# Mutating a nanobody against a TetR-like protein

The target is a TetR-like C-terminal domain-containing protein from Actinomycetota.

Target sequence: RAGGDALRAVAAAYRDYARRHPGRYPAAQRSPDADDPDHVAASDRAVGAIYAILRGYGLDGDDAVDATRTLRSALHGFLALESAGGFGLPRDVDRSYDRLVAGLDVAFRSWPREG

Starting nanobody, numbered sequentially like the target: QVQLVESGGGLAQAGGSLRLSCAASGRTSSISLMAWFRQPPGKEREFVAAGIVSGGSTYYADSVKGRFTISRDNAKNTVYLQMNSLKPEDTAVYYCAAIEFFFSPSRLLEVYWGQGTQVTVSS

Every structure and effect on binding here is computed rather than measured.

## Proline 105 to serine

Q: The binder's Pro105, in CDR3, grazes target Tyr25, Asp35 and Arg72. Does its rigid ring matter?

A: Predicted affinity is essentially unchanged, and the starting design remains the incumbent. Serine only brushes Arg72, so the ring appears dispensable.

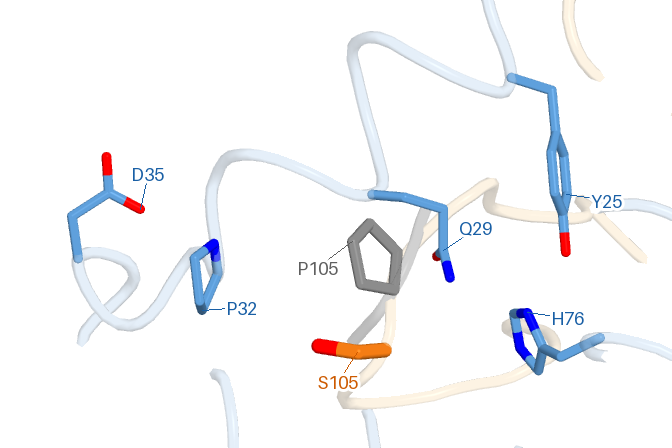
Proline 105 to serine near target Tyr25 and Asp35, with old side chains gray, new ones orange and target residues blue. Only one of the repeated predictions is pictured each time, with dashes for its possible hydrogen bonds; the text goes by what most predictions agree on, which may be fewer bonds.

## Glutamate 110 to leucine

Q: The binder's Glu110, in CDR3, has no stable partner. What would a hydrophobic residue do?

A: The calculation shows no preference. Leucine skims target Ala42 and Ala46, probably burying too little surface to matter.

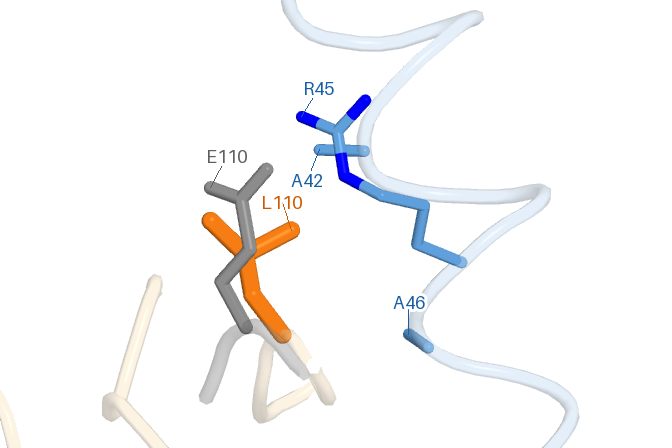
Glutamate 110 to leucine beside target Ala42, Arg45 and Ala46.

## Leucine 33 to proline, tyrosine 59 to asparagine, phenylalanine 103 to isoleucine, arginine 107 to lysine

Q: Binder Leu33 (CDR1) rests on target Val10 and Ala13, and Tyr59 (CDR2) on Arg8 and Ala9. In CDR3, Phe103 meets Tyr17, Ala18, His21 and Tyr25, while Arg107 grazes Arg72. What if all four change?

A: Predicted affinity is far lower. No reliable pose emerges; lost packing is plausible, but no single mutation can be blamed.

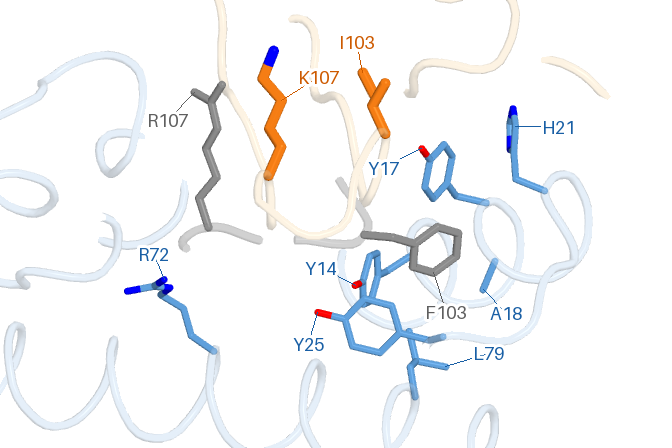
Phenylalanine 103 to isoleucine and arginine 107 to lysine, overlaid on the earlier pose, with target Tyr17, Tyr25 and Arg72.

## Serine 54 to arginine, glycine 55 to aspartate, tyrosine 59 to asparagine, isoleucine 99 to threonine

Q: In the binder's CDR2, Ser54 hydrogen-bonds to target Asp16 and Arg20, Gly55 skims Arg20, and Tyr59 covers Arg8 and Ala9. Ile99 (CDR3) brushes Ala49. How does this more polar set fare?

A: It is strongly disfavored by the calculation. Its placement is uncertain, though arginine could disrupt serine's hydrogen bonds and repel Arg20.

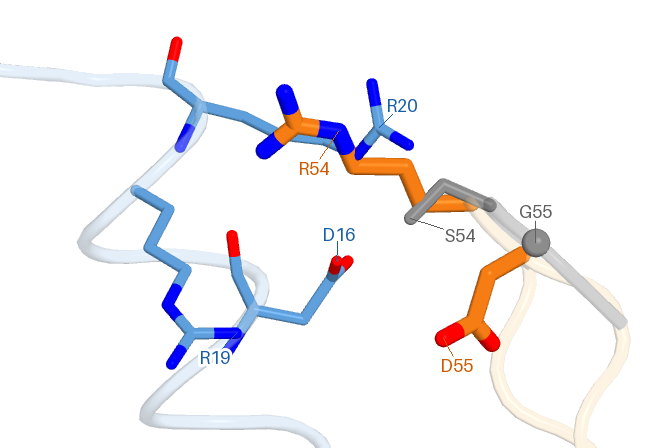
Serine 54 to arginine and glycine 55 to aspartate, overlaid on the earlier pose, near target Asp16 and Arg20.

## Isoleucine 99 to aspartate

Q: Binder Ile99 makes only glancing contact with target Ala49. Can it carry a charge?

A: The mutation is predicted to impair binding. No dependable pose results, but a carboxylate may be costly in nonpolar surroundings.

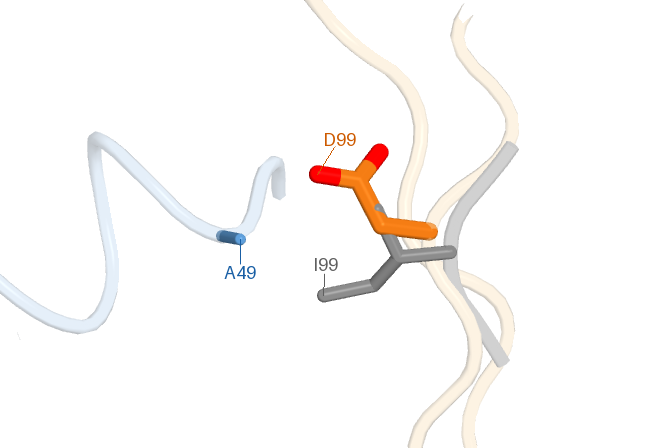
Isoleucine 99 to aspartate near target Ala49.

## Tyrosine 59 to valine

Q: Binder Tyr59 lies against target Arg8 and Ala9. What happens with a smaller hydrophobic residue?

A: Valine is expected to reduce affinity. Without a trustworthy pose, the reason stays open.

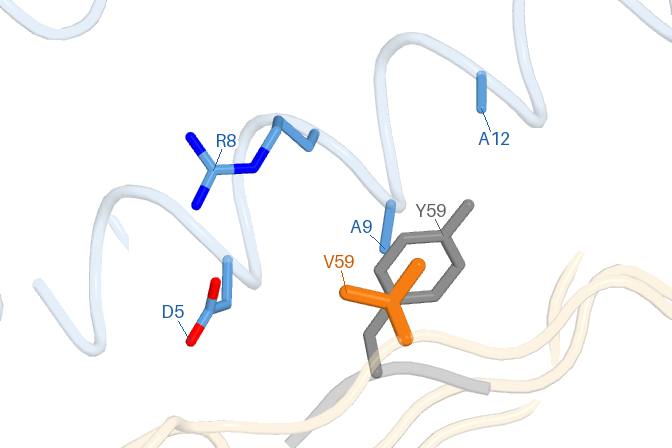
Tyrosine 59 to valine beside target Arg8 and Ala9.

## Tyrosine 59 to arginine, proline 105 to glycine, leucine 109 to lysine, tyrosine 112 to aspartate

Q: Binder Tyr59 covers target Arg8 and Ala9. In CDR3, Pro105 grazes Tyr25, Asp35 and Arg72, Leu109 sits against Ile50, and Tyr112 lacks a regular partner. What follows from adding charges and flexibility?

A: The set is predicted to destabilize the complex severely. The pose is unresolved; positive charges beside Arg8 and the nonpolar Ile50 are possible causes.

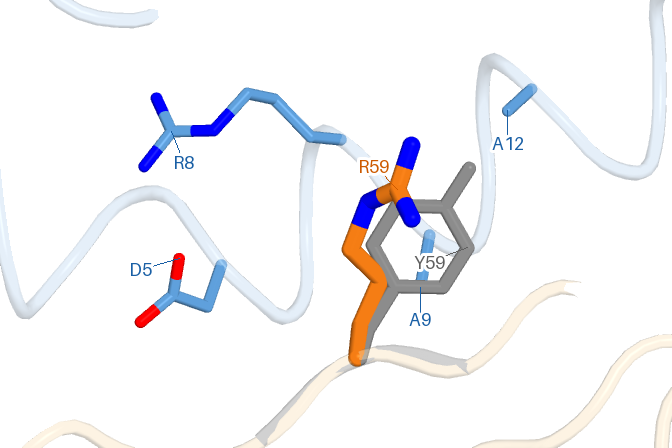
Tyrosine 59 to arginine, overlaid on the earlier pose, near target Asp5 and Arg8.

## Glycine 55 to asparagine, phenylalanine 103 to tyrosine, arginine 107 to lysine, valine 111 to isoleucine

Q: Binder Gly55 and Arg107 skim target Arg20 and Arg72, respectively. Phe103 meets Tyr17, Ala18, His21 and Tyr25, and Val111 (CDR3) covers Ala49. What do these mostly conservative mutations do?

A: Predicted affinity is higher, and this design becomes the incumbent. Binder Tyr103 nestles against target Tyr17, Arg24, Tyr25 and Ala28, Lys107 reaches Ala46, Ile111 keeps Ala49, and Asn55 brushes Asp16. Better packing may outweigh the lost salt bridge from binder Lys65 to target Asp5, but the credit cannot be divided.

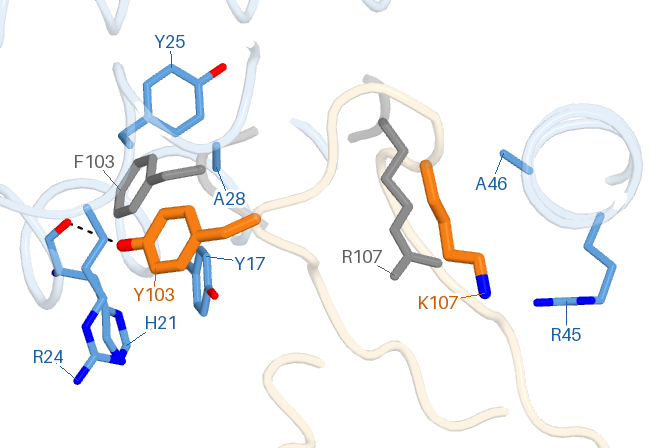
Phenylalanine 103 to tyrosine and arginine 107 to lysine, with target Tyr17, Arg24, Tyr25 and Ala46.

## Leucine 108 to tryptophan

Q: Binder Leu108, in CDR3, presses against target Tyr14 and Arg72. What happens with a much larger side chain?

A: Tryptophan is predicted to improve binding and joins the incumbent. It keeps both partners and adds target Ile50 and Leu71, suggesting that the broad indole fills a hydrophobic pocket between helices more completely.

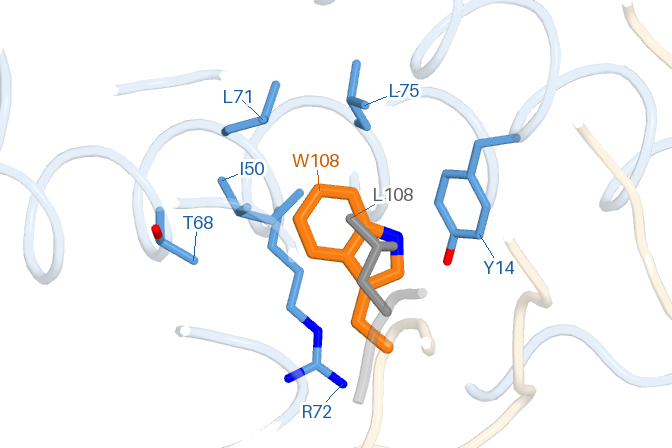
Leucine 108 to tryptophan among target Tyr14, Ile50, Leu71 and Arg72.

## Alanine 50 to tryptophan, tyrosine 59 to methionine, proline 105 to glutamine, glutamate 110 to glutamine

Q: In this incumbent, binder Ala50 (CDR2) grazes target Ala9, and Tyr59 covers Arg8, Ala9 and Ala12. Pro105's backbone hydrogen-bonds to Arg72, and Glu110 forms a salt bridge with Arg45. How does the combination fare?

A: It is expected to reduce affinity sharply. With no credible pose, crowding by tryptophan and loss of the salt bridge remain guesses.

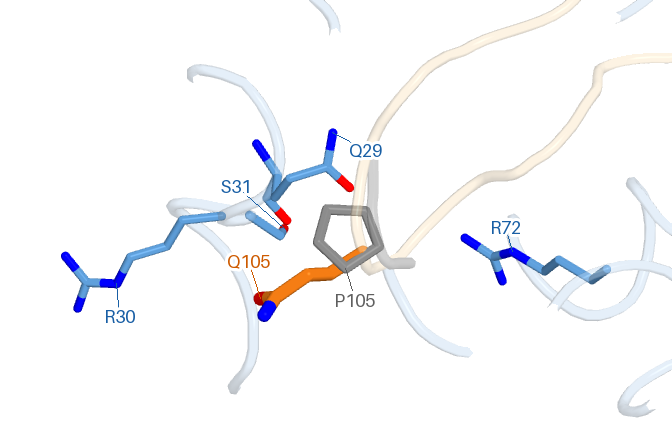
Proline 105 to glutamine near target Gln29, Arg30 and Arg72.

## Leucine 33 to methionine, asparagine 55 to tyrosine, tyrosine 103 to asparagine, serine 106 to threonine

Q: Binder Leu33 covers target Ala9, Val10 and Ala13, and Asn55 brushes Asp16. Tyr103 touches Tyr17, His21 and Arg24 through Pro26, and hydrogen-bonds to Ala18's backbone. Ser106 (CDR3) meets His39 and bonds through its backbone to Ser43. What does exchanging them do?

A: Predicted affinity holds about level, so the incumbent stays. Binder Met33 preserves leucine's contacts, Tyr55 leans on target Asp16, Thr106 keeps His39, and Asn103 makes only a backbone hydrogen bond with Tyr17. Gains may offset losses, or the ring at 103 may be dispensable.

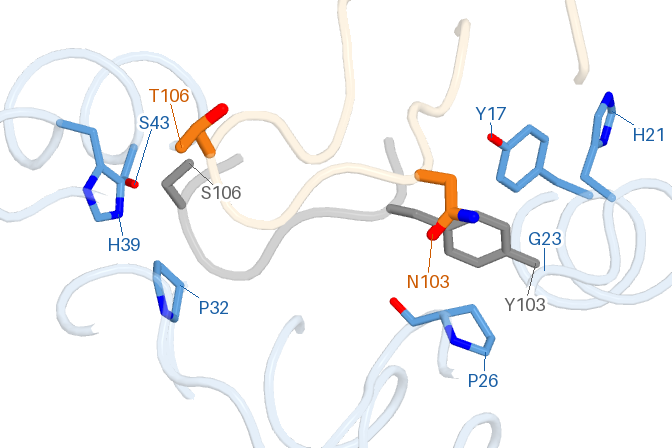
Tyrosine 103 to asparagine and serine 106 to threonine, with target Tyr17, His21 and His39.

## Proline 105 to isoleucine

Q: Binder Pro105 holds target Arg72 through its backbone. What would a branched side chain change?

A: Little changes in predicted affinity. Isoleucine keeps that hydrogen bond and adds packing against target Tyr25, apparently to no net benefit.

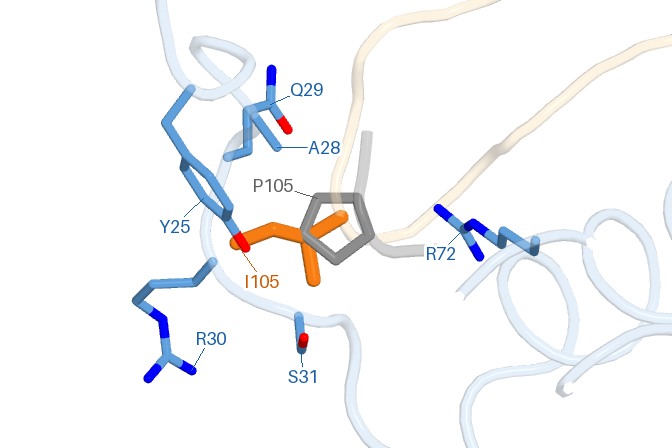
Proline 105 to isoleucine near target Tyr25 and Arg72.

## Isoleucine 52 to serine

Q: Binder Ile52, in CDR2, lies across target Ala12, Ala13 and Asp16. How does a small polar residue compare?

A: Serine is disfavored by the calculation. It makes no lasting contact, and binder Ser54 and Tyr59 lose packing on target Arg20 and Ala12, respectively. These small alanines probably need a bulky nonpolar partner to reach them.

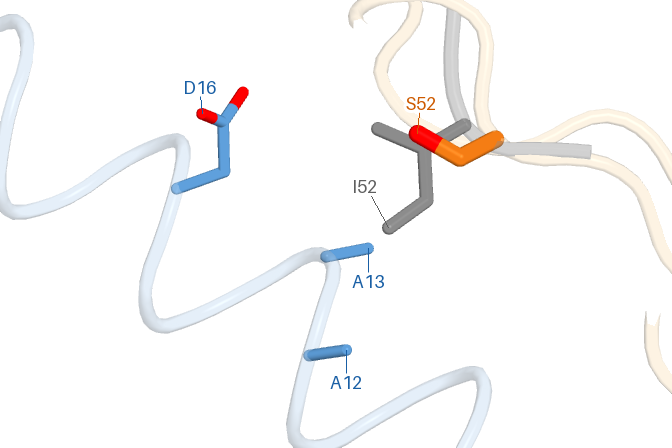
Isoleucine 52 to serine beside target Ala12, Ala13 and Asp16.

## Leucine 33 to aspartate, serine 106 to phenylalanine, lysine 107 to valine, glutamate 110 to glutamine

Q: Binder Leu33 covers target Ala9, Val10 and Ala13. Ser106 meets His39 and Ser43, Lys107 now grazes Arg72, and Glu110 pairs with Arg45. What is the joint effect?

A: The design is predicted to impair binding greatly. No convincing pose appears; aspartate against a nonpolar patch is one suspect among several.

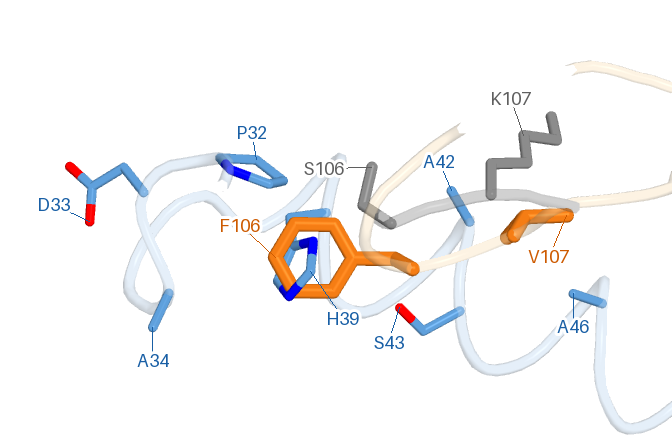
Serine 106 to phenylalanine and lysine 107 to valine, overlaid on the earlier pose, near target His39, Ser43 and Ala46.

## Serine 106 to glutamate

Q: Binder Ser106 touches target His39 and hydrogen-bonds to Ser43. What does a negative charge do here?

A: The calculation is indifferent. Glutamate gives up both contacts and merely skims target Ala42 and Arg72, suggesting that serine's interactions contribute little.

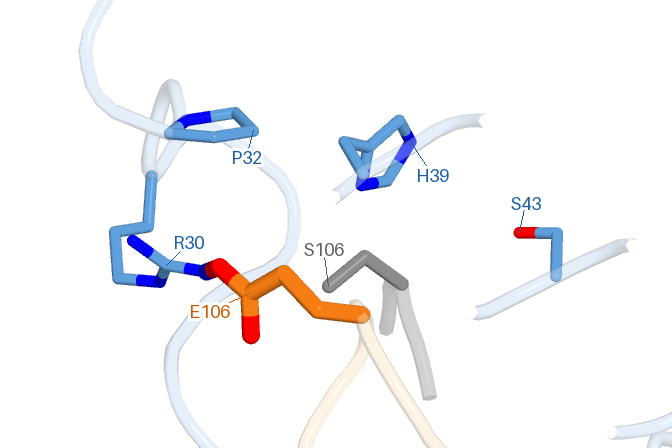
Serine 106 to glutamate near target His39 and Ser43.

## Alanine 50 to proline, isoleucine 52 to threonine, tyrosine 59 to leucine, phenylalanine 101 to tryptophan

Q: Binder Ala50, Ile52 and Tyr59 line the target helix between Arg8 and Asp16. Phe101 (CDR3) sits against Val10, Ala13, Tyr14 and Tyr17, with a backbone hydrogen bond to Tyr17. What does reshaping this face do?

A: Predicted affinity is much lower, and the pose is undetermined. Proline may distort its strand or tryptophan may overfill its site, but neither is tested alone.

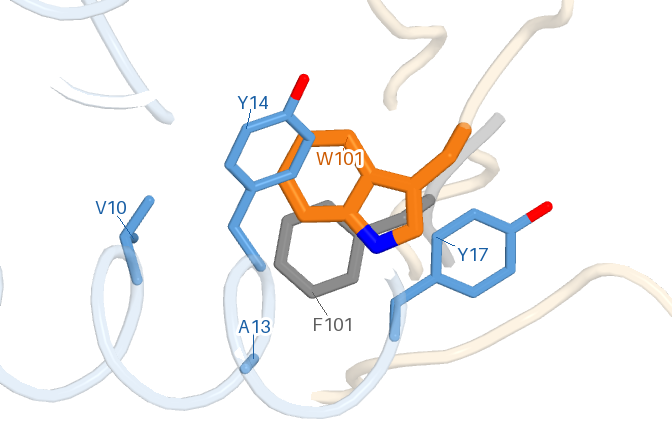
Phenylalanine 101 to tryptophan among target Val10, Ala13, Tyr14 and Tyr17.

## Proline 105 to asparagine

Q: Binder Pro105 offers target Arg72 a backbone hydrogen bond. How does an amide side chain compare?

A: The complex is predicted to be about equally stable. Asparagine instead bonds to the backbone of target Arg30 and touches Pro32, while binder Trp108 loses target Ile50. Position 105 seems permissive.

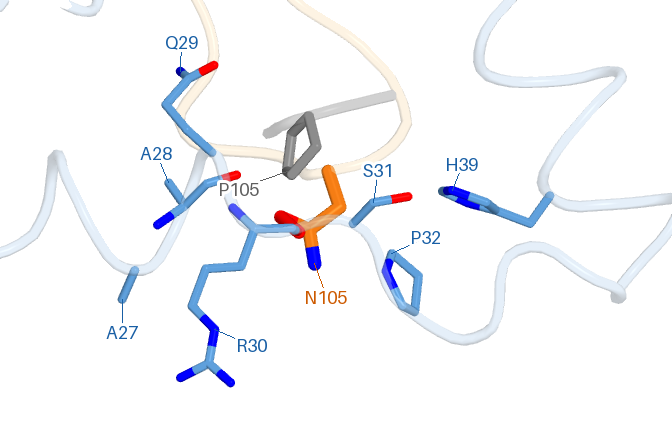
Proline 105 to asparagine near target Arg30 and Pro32, with the old binder overlaid on the new pose.

## Tyrosine 59 to threonine

Q: Binder Tyr59 spans target Arg8, Ala9 and Ala12. What does threonine do in its place?

A: Expected affinity scarcely moves, and the incumbent stands. Threonine settles against target Asp5 and Ala9, so the ring is not essential here. Similarly sized valine is disfavored in the starting design; the hydroxyl or the different background may matter, but the contacts do not say.

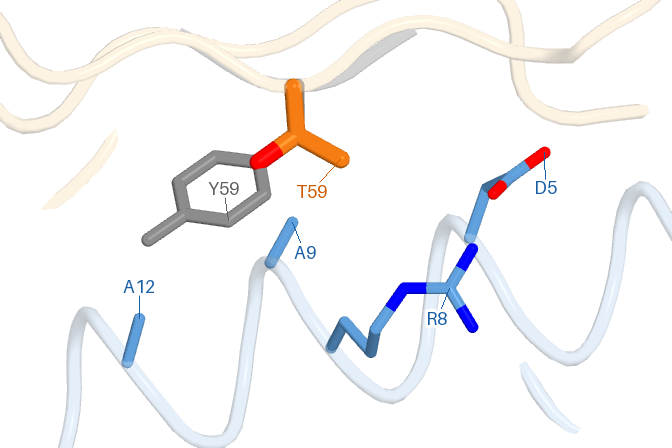
Tyrosine 59 to threonine near target Asp5, Arg8 and Ala9.

## Isoleucine 99 to glutamine

Q: Binder Ile99 now just brushes target Val10. What about an uncharged polar residue?

A: Glutamine is predicted to destabilize the complex greatly. It still brushes Val10, so the contacts do not explain the loss. Since aspartate is also disfavored, isoleucine may support the binder's own loop packing.

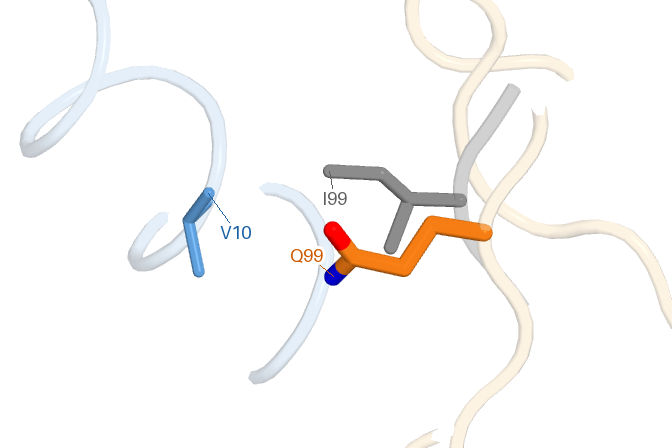
Isoleucine 99 to glutamine near target Val10.

## The resulting nanobody

The best design carries glycine 55 to asparagine, phenylalanine 103 to tyrosine, arginine 107 to lysine, leucine 108 to tryptophan and valine 111 to isoleucine. Its predicted affinity is far higher than at the start, with moderate confidence in the modelled interface.

Final sequence: QVQLVESGGGLAQAGGSLRLSCAASGRTSSISLMAWFRQPPGKEREFVAAGIVSNGSTYYADSVKGRFTISRDNAKNTVYLQMNSLKPEDTAVYYCAAIEFFYSPSKWLEIYWGQGTQVTVSS

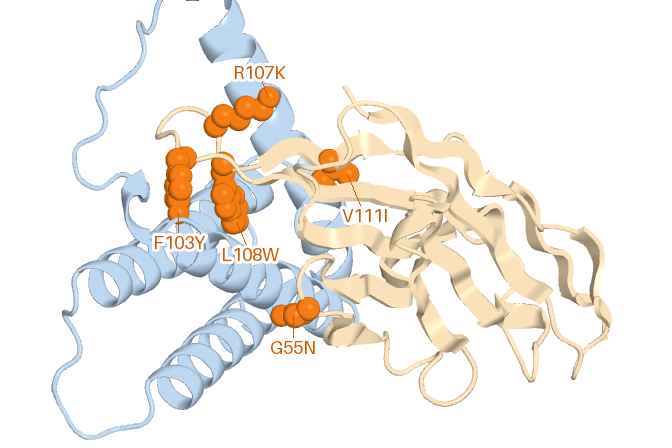
The final complex, target pale blue and binder pale orange, with mutated side chains as orange spheres.

## What this target wants

The predictions favor nonpolar cover for the target's helices. The clearest cases are binder Trp108, among target Tyr14, Ile50, Leu71 and Arg72, and binder Ile52, over target Ala12 and Ala13. Binder Leu33 and Phe101 cover the patch around target Val10 and Ala13, while Leu109 and Ile111 meet Ile50 and Ala49, though none is tested alone.

Polar partners complete the modelled interface: binder Ser54 with target Asp16, Glu44 with Arg55, Lys65 with Asp5, and Glu110 with Arg45. Binder positions 105 and 106 tolerate variety, 103 can lose its ring alongside other mutations, and 59 accepts tyrosine or threonine.

The calculations argue against polar residues at binder position 99, serine at 52 and, in the starting design, valine at 59. Position 99 shows that even a residue with hardly any target contact can matter greatly to predicted binding.